# Editing an antibody against an Acinetobacter GspH/FimT protein

The starting design was an antibody Fv, a pair of heavy-chain and light-chain variable domains, set against a GspH/FimT family protein from Acinetobacter. Nothing here was measured: the structures were predicted, and each outcome came from comparing those computed interfaces.

Target sequence: MQKQEFRSIHPMIQQHISYARSQALARRTTVVICSSESFVQCEKNKWHKGMIIFTDRNKNKQIDDGELILLKTEKKINYGSLTWIGSASSRDVITLQGDTGLPRGSPGSFYYCGHHNFDNNTRYKIGRMATLNKETTEKC

Starting design: VH: QVQLQHSGGGLEQPGGSLRISCAASGFTISNSYMSWVRQAPGKGLQWVSTIASYSDITHYADSVRGRFTVSRDTSKNMVYLQMNSLRVEDTALYYCVKYDNNDDFWGQGTLVTVSS VL: DIQMTQSPATLSVSPGETVTLSCRASQSTDASPAWYRHKAGQAPMILVSGDGILASGAPARFSGSGYGTEFTLTITSLQSEDFAVYYCLQDFSESQTFGQGTKVEVK

Predicted starting complex, target first:
Amino acid sequence: MQKQEFRSIHPMIQQHISYARSQALARRTTVVICSSESFVQCEKNKWHKGMIIFTDRNKNKQIDDGELILLKTEKKINYGSLTWIGSASSRDVITLQGDTGLPRGSPGSFYYCGHHNFDNNTRYKIGRMATLNKETTEKC
Amino acid sequence: QVQLQHSGGGLEQPGGSLRISCAASGFTISNSYMSWVRQAPGKGLQWVSTIASYSDITHYADSVRGRFTVSRDTSKNMVYLQMNSLRVEDTALYYCVKYDNNDDFWGQGTLVTVSS
Amino acid sequence: DIQMTQSPATLSVSPGETVTLSCRASQSTDASPAWYRHKAGQAPMILVSGDGILASGAPARFSGSGYGTEFTLTITSLQSEDFAVYYCLQDFSESQTFGQGTKVEVK
Repeated sequence: MQKQEFRSIHPMIQQHISYARSQALARRTTVVICSSESFVQCEKNKWHKGMIIFTDRNKNKQIDDGELILLKTEKKINYGSLTWIGSASSRDVITLQGDTGLPRGSPGSFYYCGHHNFDNNTRYKIGRMATLNKETTEKC
Repeated sequence: QVQLQHSGGGLEQPGGSLRISCAASGFTISNSYMSWVRQAPGKGLQWVSTIASYSDITHYADSVRGRFTVSRDTSKNMVYLQMNSLRVEDTALYYCVKYDNNDDFWGQGTLVTVSS
Repeated sequence: DIQMTQSPATLSVSPGETVTLSCRASQSTDASPAWYRHKAGQAPMILVSGDGILASGAPARFSGSGYGTEFTLTITSLQSEDFAVYYCLQDFSESQTFGQGTKVEVK
């Protein structure tokens, strides 16, 4: 079960980044990925429960009138944790720009940390070109 | 409203140790990125360390890595900076800082003086 | 590591003027810097966030711009509280780098 959960993390992150980038370009507007368990607004540190992707035309990183929730993804992470560690201006969210489809700067990394001496704790770094690179990590 | 209250500053000798603290109110420390930033007399701002929200992941400036440790106590809503092997160049006003997405909040700072 | 170099070191101006402060990164970065005003005897105040958004509580006369290695803070119609030291901050998820500061003083 933990190996299956671990293996699901990389494709999930990749799919959400690719989708958000596509939507930002197609709509020519900022698109935000954030964690949520309610699926109606961003909620801090809920990546283990789910995430939403929405349009953010005024760039305030909140869902306002006239902004659309484009995707809601339920995720139940039971054998570890999933944490986002971002830049100071984007601590809790990932932003894709409408003109480039790229993040503003180097947005940060996801960390999957397993329970019970899991020895494949993994950092998923999102680069400025919206690329996703993974590496094992001692930071958990 | 967000408030950050400093304590623990003072005078220490080179090679000594000191712990400074930042008490938070108006928010939960475990949900926030917190940093220490310092300013030596007559100098600019210098980042010291960050402790990430929701985790024990920490980052340090090269000048303090291996000597300083940032930590938090969620039951007391406190952030700490343990400073070991102090050097004269560590003399500064130390701020704790809470980050939000578009804003940050700074404490008033606490003075640490390292001199023989 | 990336160095952030601010220019000028000191700027002498009169109230009501429009000024532009510069911040240069030693290599191209993926992020815009945040900008701070630091008045003597007070904690620093964020003016513009790293994604170019005016911080809540910052006056509308402040704006940030730039890409790559060259970034600017513009202050239109300088007020008395704007005579202070200004810092740019390049904030990576794993490290932060401040510029050395620009002092804005009354002419």

Residues are numbered sequentially along each chain, without a standard antibody scheme.

The antibody sat over a target strand, W84 to G86, and the loop that follows it. Heavy-chain Y33 hydrogen-bonded to the target backbone there, while heavy-chain I57 rested against target I85, Y111 and K139. Acidic side chains met the target's positive charges: heavy-chain D100 paired with K44, and light-chain D51, D91 and E94 with K61, R91 and R123, respectively. This was the first working design, the best so far, on which each variant was built and against which it was judged.

## 1. Heavy-chain Y54K

Y54K, in CDR-H2, was predicted to be harmful. The tyrosine had leaned on N45 in a target loop, and with lysine the antibody could not be placed confidently. Trading a flat ring for a positive charge near target K44 may have both removed packing and added repulsion. The tyrosine stayed.

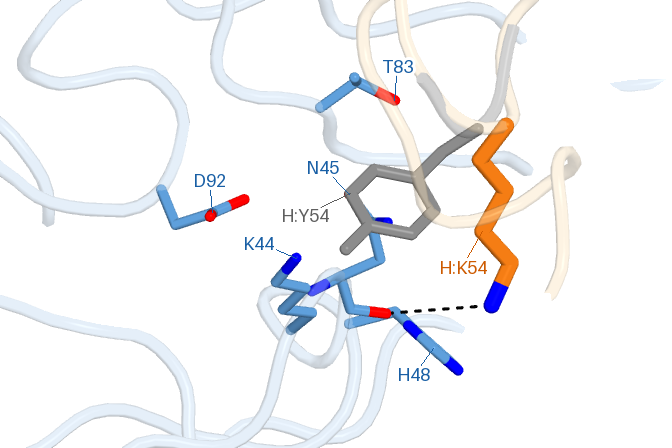
Heavy-chain Y54K near target K44, N45 and H48, with the old side chain in gray, the new one in orange and target residues in blue. Here and below, any dashes link polar atoms that lie close in one sampled model; the text goes by what most predictions agree on, which may be fewer bonds.

## 2. Light-chain D91P

Putting proline at this CDR-L3 position was predicted to be harmful. The aspartate had nestled against target S87 and A88, hydrogen-bonded to the A88 backbone and formed a salt bridge with R91. Proline can supply neither polar interaction and also constrains its own loop, which may explain why no reliable binding arrangement emerged. The edit was dropped.

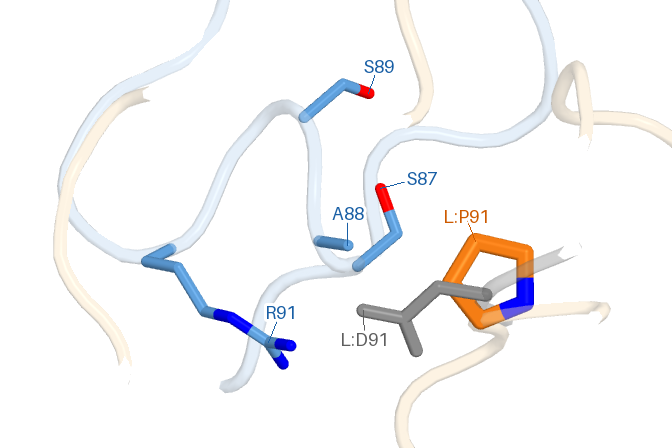
Light-chain D91P beside target S87, A88, S89 and R91.

## 3. Heavy-chain D100H

The prediction for D100H, in CDR-H3, was harmful. The aspartate had formed a salt bridge with target K44, and the histidine variant's position on the target was uncertain. A mostly neutral ring is probably a poor substitute for an acid facing lysine, so D100 was retained.

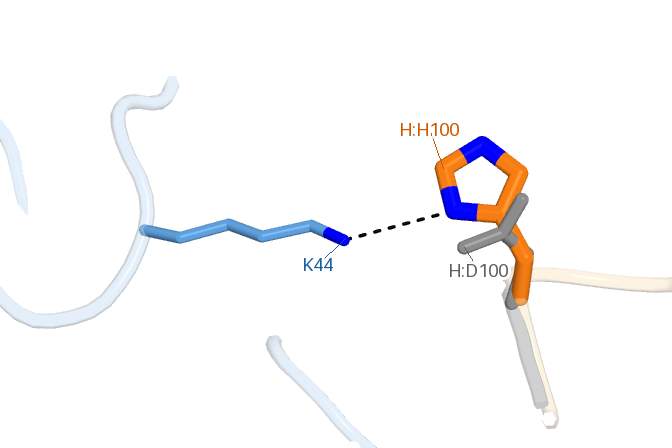
Heavy-chain D100H with target K44.

## 4. Light-chain D51K, F92Y and S93N

Together, D51K in CDR-L2 and F92Y and S93N in CDR-L3 were predicted to be harmful. Light-chain D51 had paired with target K61 and lain against R104, while light-chain F92 had grazed target S87 and light-chain S93 had touched target G86. The variant gave no trustworthy pose. Placing lysine beside positive target residues was the likeliest problem, although the edits were not separated. None was kept.

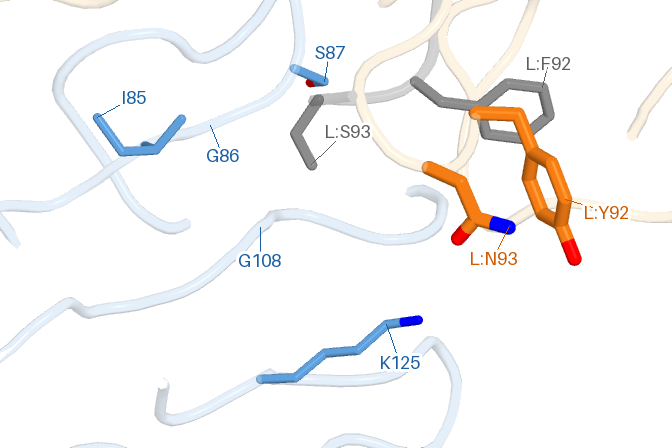
Light-chain S93N and F92Y, laid onto the earlier design's pose, near target I85, G86, S87, G108 and K125.

## 5. Heavy-chain D56L and light-chain G50R

This pair, in CDR-H2 and CDR-L2, was predicted to be helpful. Heavy-chain D56 had only brushed target C140, and the leucine found no consistent partner. Light-chain G50 had scarcely reached target S89, whereas the arginine lay against A88 and made a backbone hydrogen bond with R104, despite sitting near the like charge of R91.

The whole antibody also shifted. Heavy-chain Y33 gave up contacts with target W84 and I85 and its bond to the R91 backbone, but gained packing against A88. Light-chain D91 picked up a bond to the target's S89 backbone. With paired edits and a new pose, the cause remained unclear. Both edits entered the working design.

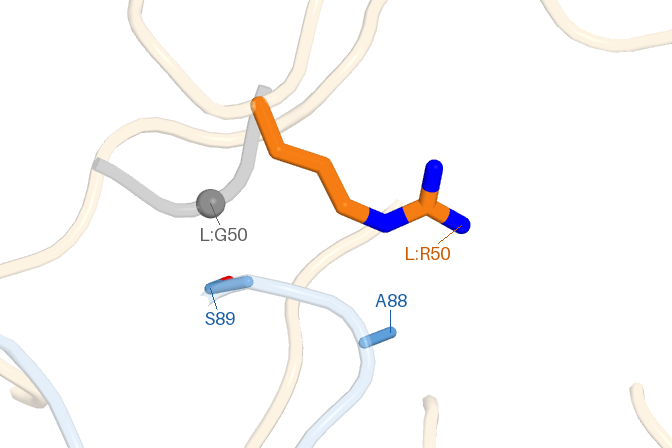
Light-chain G50R beside target A88 and S89.

## 6. Light-chain D30Y

D30Y, in CDR-L1, came out as helpful in the prediction. In the shifted pose, the aspartate had rested against target Q97. The tyrosine version made a backbone hydrogen bond with Q97, packed against target L102 and M129, and bonded main chain to main chain with G105. Elsewhere, light-chain Q96 settled against target A88.

An aromatic ring probably suited the greasy leucine and methionine side chains better than a small acid did. The edit was carried forward.

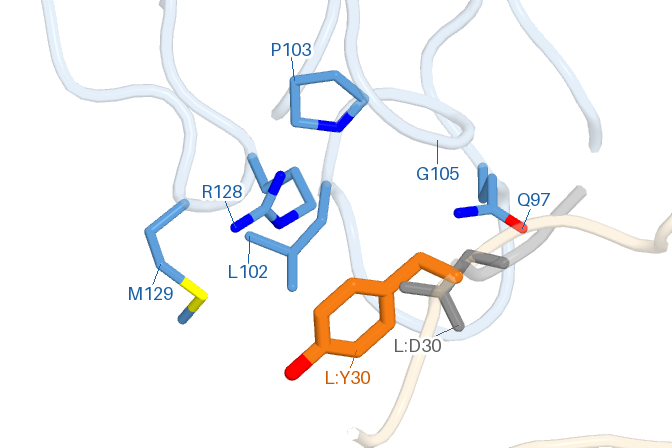
Light-chain D30Y among target Q97, L102, P103, G105, R128 and M129.

## 7. Light-chain Q96F

Q96F, in CDR-L3, was predicted to be very harmful. The glutamine had sat against target A88, and with phenylalanine the complex had no dependable pose. A rigid, bulky ring may not have fitted where a flexible polar side chain met this central loop. The working design kept Q96.

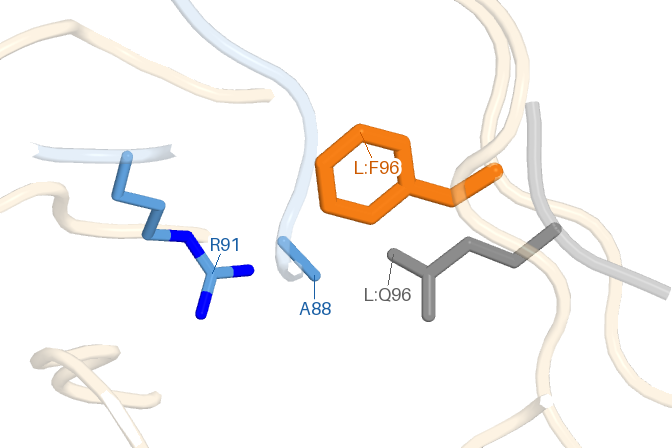
Light-chain Q96F near target A88 and R91.

## 8. Heavy-chain N31D and N101Y

Combining N31D in CDR-H1 with N101Y in CDR-H3 was predicted to be harmful. The two asparagines had made only glancing contact with target K44 and R91, respectively. The new aspartate made a backbone hydrogen bond with K44, and the tyrosine lay against target K61, R91 and V93 while bonding to the D92 backbone.

Other contacts rearranged. Light-chain F92 gained a main-chain bond with target S106, but light-chain Y30 lost its bond with target G105, and heavy-chain Y33 lost its bond to target A88. Those losses may have outweighed the gains, though the contacts gave no clear explanation. Neither edit was adopted.

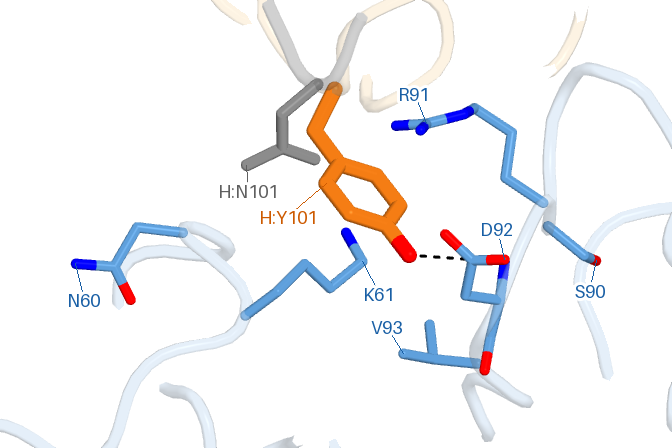
Heavy-chain N101Y among target N60, K61, S90, R91, D92 and V93.

## 9. Heavy-chain Y99E with light-chain S32E and D51E

These three glutamates were predicted to be helpful as a set. In CDR-H3, heavy-chain Y99 had lain against target A88 and R91, and the glutamate formed a salt bridge with R91. In CDR-L1, light-chain S32 had lacked a regular partner, and its replacement paired with target R104. Light-chain E51 preserved the aspartate's salt bridges to target K61 and R104 while adding packing against both.

Heavy-chain Y33 lost its contacts with target S87 and A88 but regained its bond to the R91 backbone. Matching acids to these basic loops plausibly drove the gain, although no single edit could be credited. All three joined the working design.

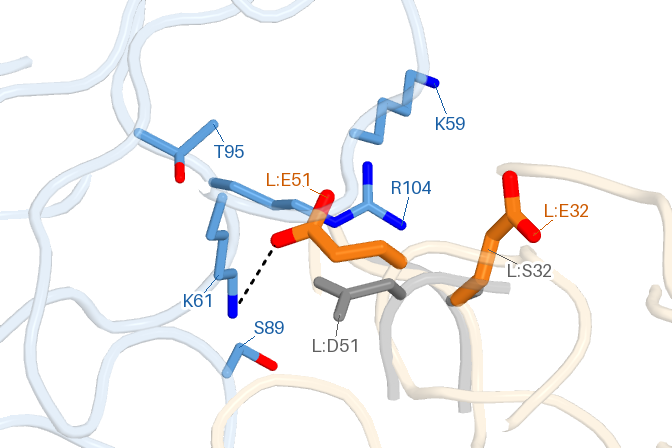
Light-chain D51E and S32E near target K59, K61, S89, T95 and R104.

## 10. Heavy-chain N101Y

On its own, N101Y was predicted to be harmless, leaving the design about where it stood. The asparagine had rested against target K61. The tyrosine touched both N60 and K61 and hydrogen-bonded to the K59 backbone, but light-chain E51 lost its packing against that same K61, so the changes may have cancelled.

This hinted that N31D had contributed to the result in variant 8, though the surrounding design had since changed. The asparagine remained.

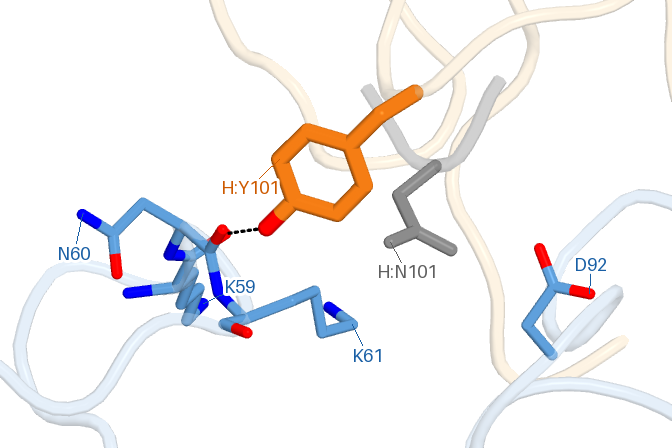
Heavy-chain N101Y beside target K59, N60, K61 and D92.

## 11. Light-chain S93W

Tryptophan at this CDR-L3 position was predicted to be helpful. The serine had made a backbone hydrogen bond with target S106. Tryptophan retained it and spread across S106, K125, G127 and R128, where a target strand runs into a loop. Its broad ring probably benefited from the open space over glycine and the hydrocarbon stems of lysine and arginine.

Light-chain S28 also gained a backbone bond with target R128, and light-chain D91 bonded to the target backbone at A88 and S89. Heavy-chain Y33 lost its bond to target R91, and heavy-chain A52 left target I85. S93W became part of the working design.

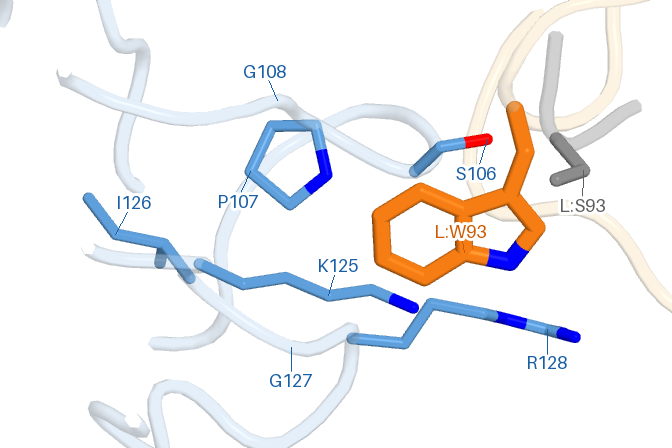
Light-chain S93W with target S106, P107, G108 and K125 through R128.

## 12. Light-chain F92S and E94V

The predicted effect of these two CDR-L3 edits was very harmful. The phenylalanine had pressed against target R128, which serine hardly reached. The glutamate had formed a salt bridge with target R123, while valine made no lasting contact. Light-chain D91 also lost packing against target S89.

Some heavy-chain contacts returned, including the salt bridge from D100 to target K44, but evidently did not compensate. Losing the ring, the charge or both could explain the drop. Both edits were discarded.

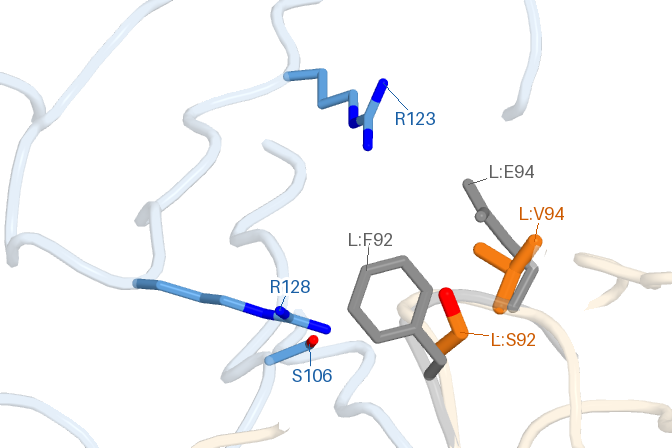
Light-chain F92S and E94V near target S106, R123 and R128.

## 13. Light-chain A31D

A31D, in CDR-L1, was predicted to be harmful. The alanine had skimmed target S89, R104 and G105. The aspartate hydrogen-bonded to S89, packed against R104 and G105, and formed a salt bridge with R104.

Meanwhile, light-chain E32 and R50 lost their bonds with target R104, and light-chain D91 lost its bond to the target's S89 backbone. The new acid seemed to compete for partners that its neighbors already held. Alanine was kept.

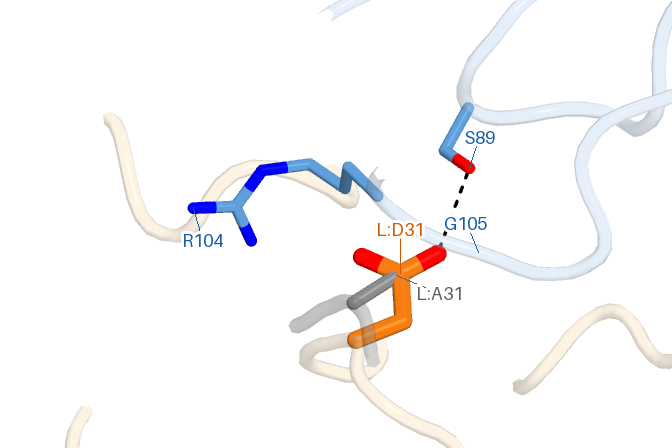
Light-chain A31D beside target S89, R104 and G105.

## 14. Heavy-chain Y33R

Y33R, in CDR-H1, was predicted to be very harmful. The tyrosine had hydrogen-bonded to the target's G86 backbone and lain against R91. With arginine, no convincing placement was found. The edit probably removed a well-fitted ring while setting one positive charge against another, and it was not carried forward.

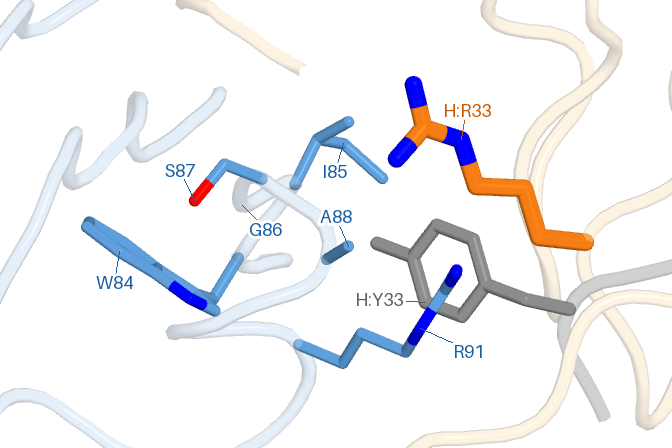
Heavy-chain Y33R near target W84 through A88 and R91.

## The final design

The best design overall was variant 11, which was predicted to be far better than the start and had a confidently modelled interface. It carried heavy-chain D56L and Y99E, plus light-chain D30Y, S32E, G50R, D51E and S93W.

Final design: VH: QVQLQHSGGGLEQPGGSLRISCAASGFTISNSYMSWVRQAPGKGLQWVSTIASYSLITHYADSVRGRFTVSRDTSKNMVYLQMNSLRVEDTALYYCVKEDNNDDFWGQGTLVTVSS VL: DIQMTQSPATLSVSPGETVTLSCRASQSTYAEPAWYRHKAGQAPMILVSREGILASGAPARFSGSGYGTEFTLTITSLQSEDFAVYYCLQDFWESQTFGQGTKVEVK

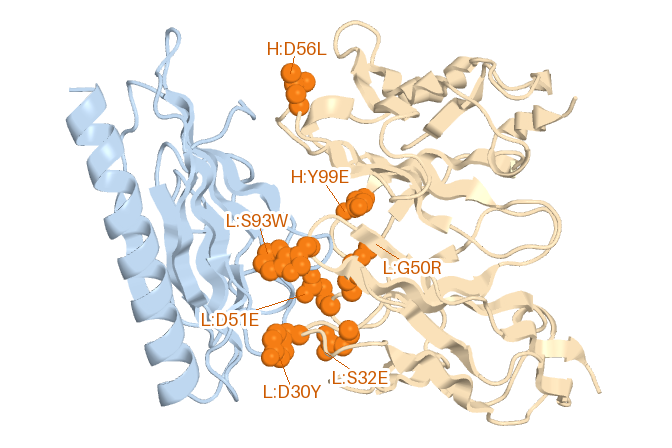
The final complex, with the target in pale blue, the antibody in pale orange and side chains that differ from the start as orange spheres.

## What the predictions favor

The predictions favored acids facing the target's basic residues: heavy-chain E99 at R91, light-chain E32 at R104, light-chain E51 at K61 and R104, and light-chain E94 at R123. The support for these came from grouped edits.

The clearest individual gains came from aromatic rings, light-chain Y30 and W93, which joined light-chain F92 around target R128. On the heavy chain, the predictions favored keeping Y33 at target G86 and R91, and Y54 at target K44 and N45. Heavy-chain I57, never edited, supplied hydrophobic packing against target I85 and Y111. The target's S87 to S89 loop was held by the hydrogen-bonding light-chain D91, with light-chain R50 and Q96 alongside.

The edits to avoid were positive charges in place of heavy-chain Y33 or Y54, histidine at heavy-chain 100, proline at light-chain 91, phenylalanine at light-chain 96, and the joint removal of light-chain F92 and E94. Even an acid was disfavored at light-chain 31, where target R104 already had partners. On this target, a new contact was worth judging by what it displaced as well as by what it added.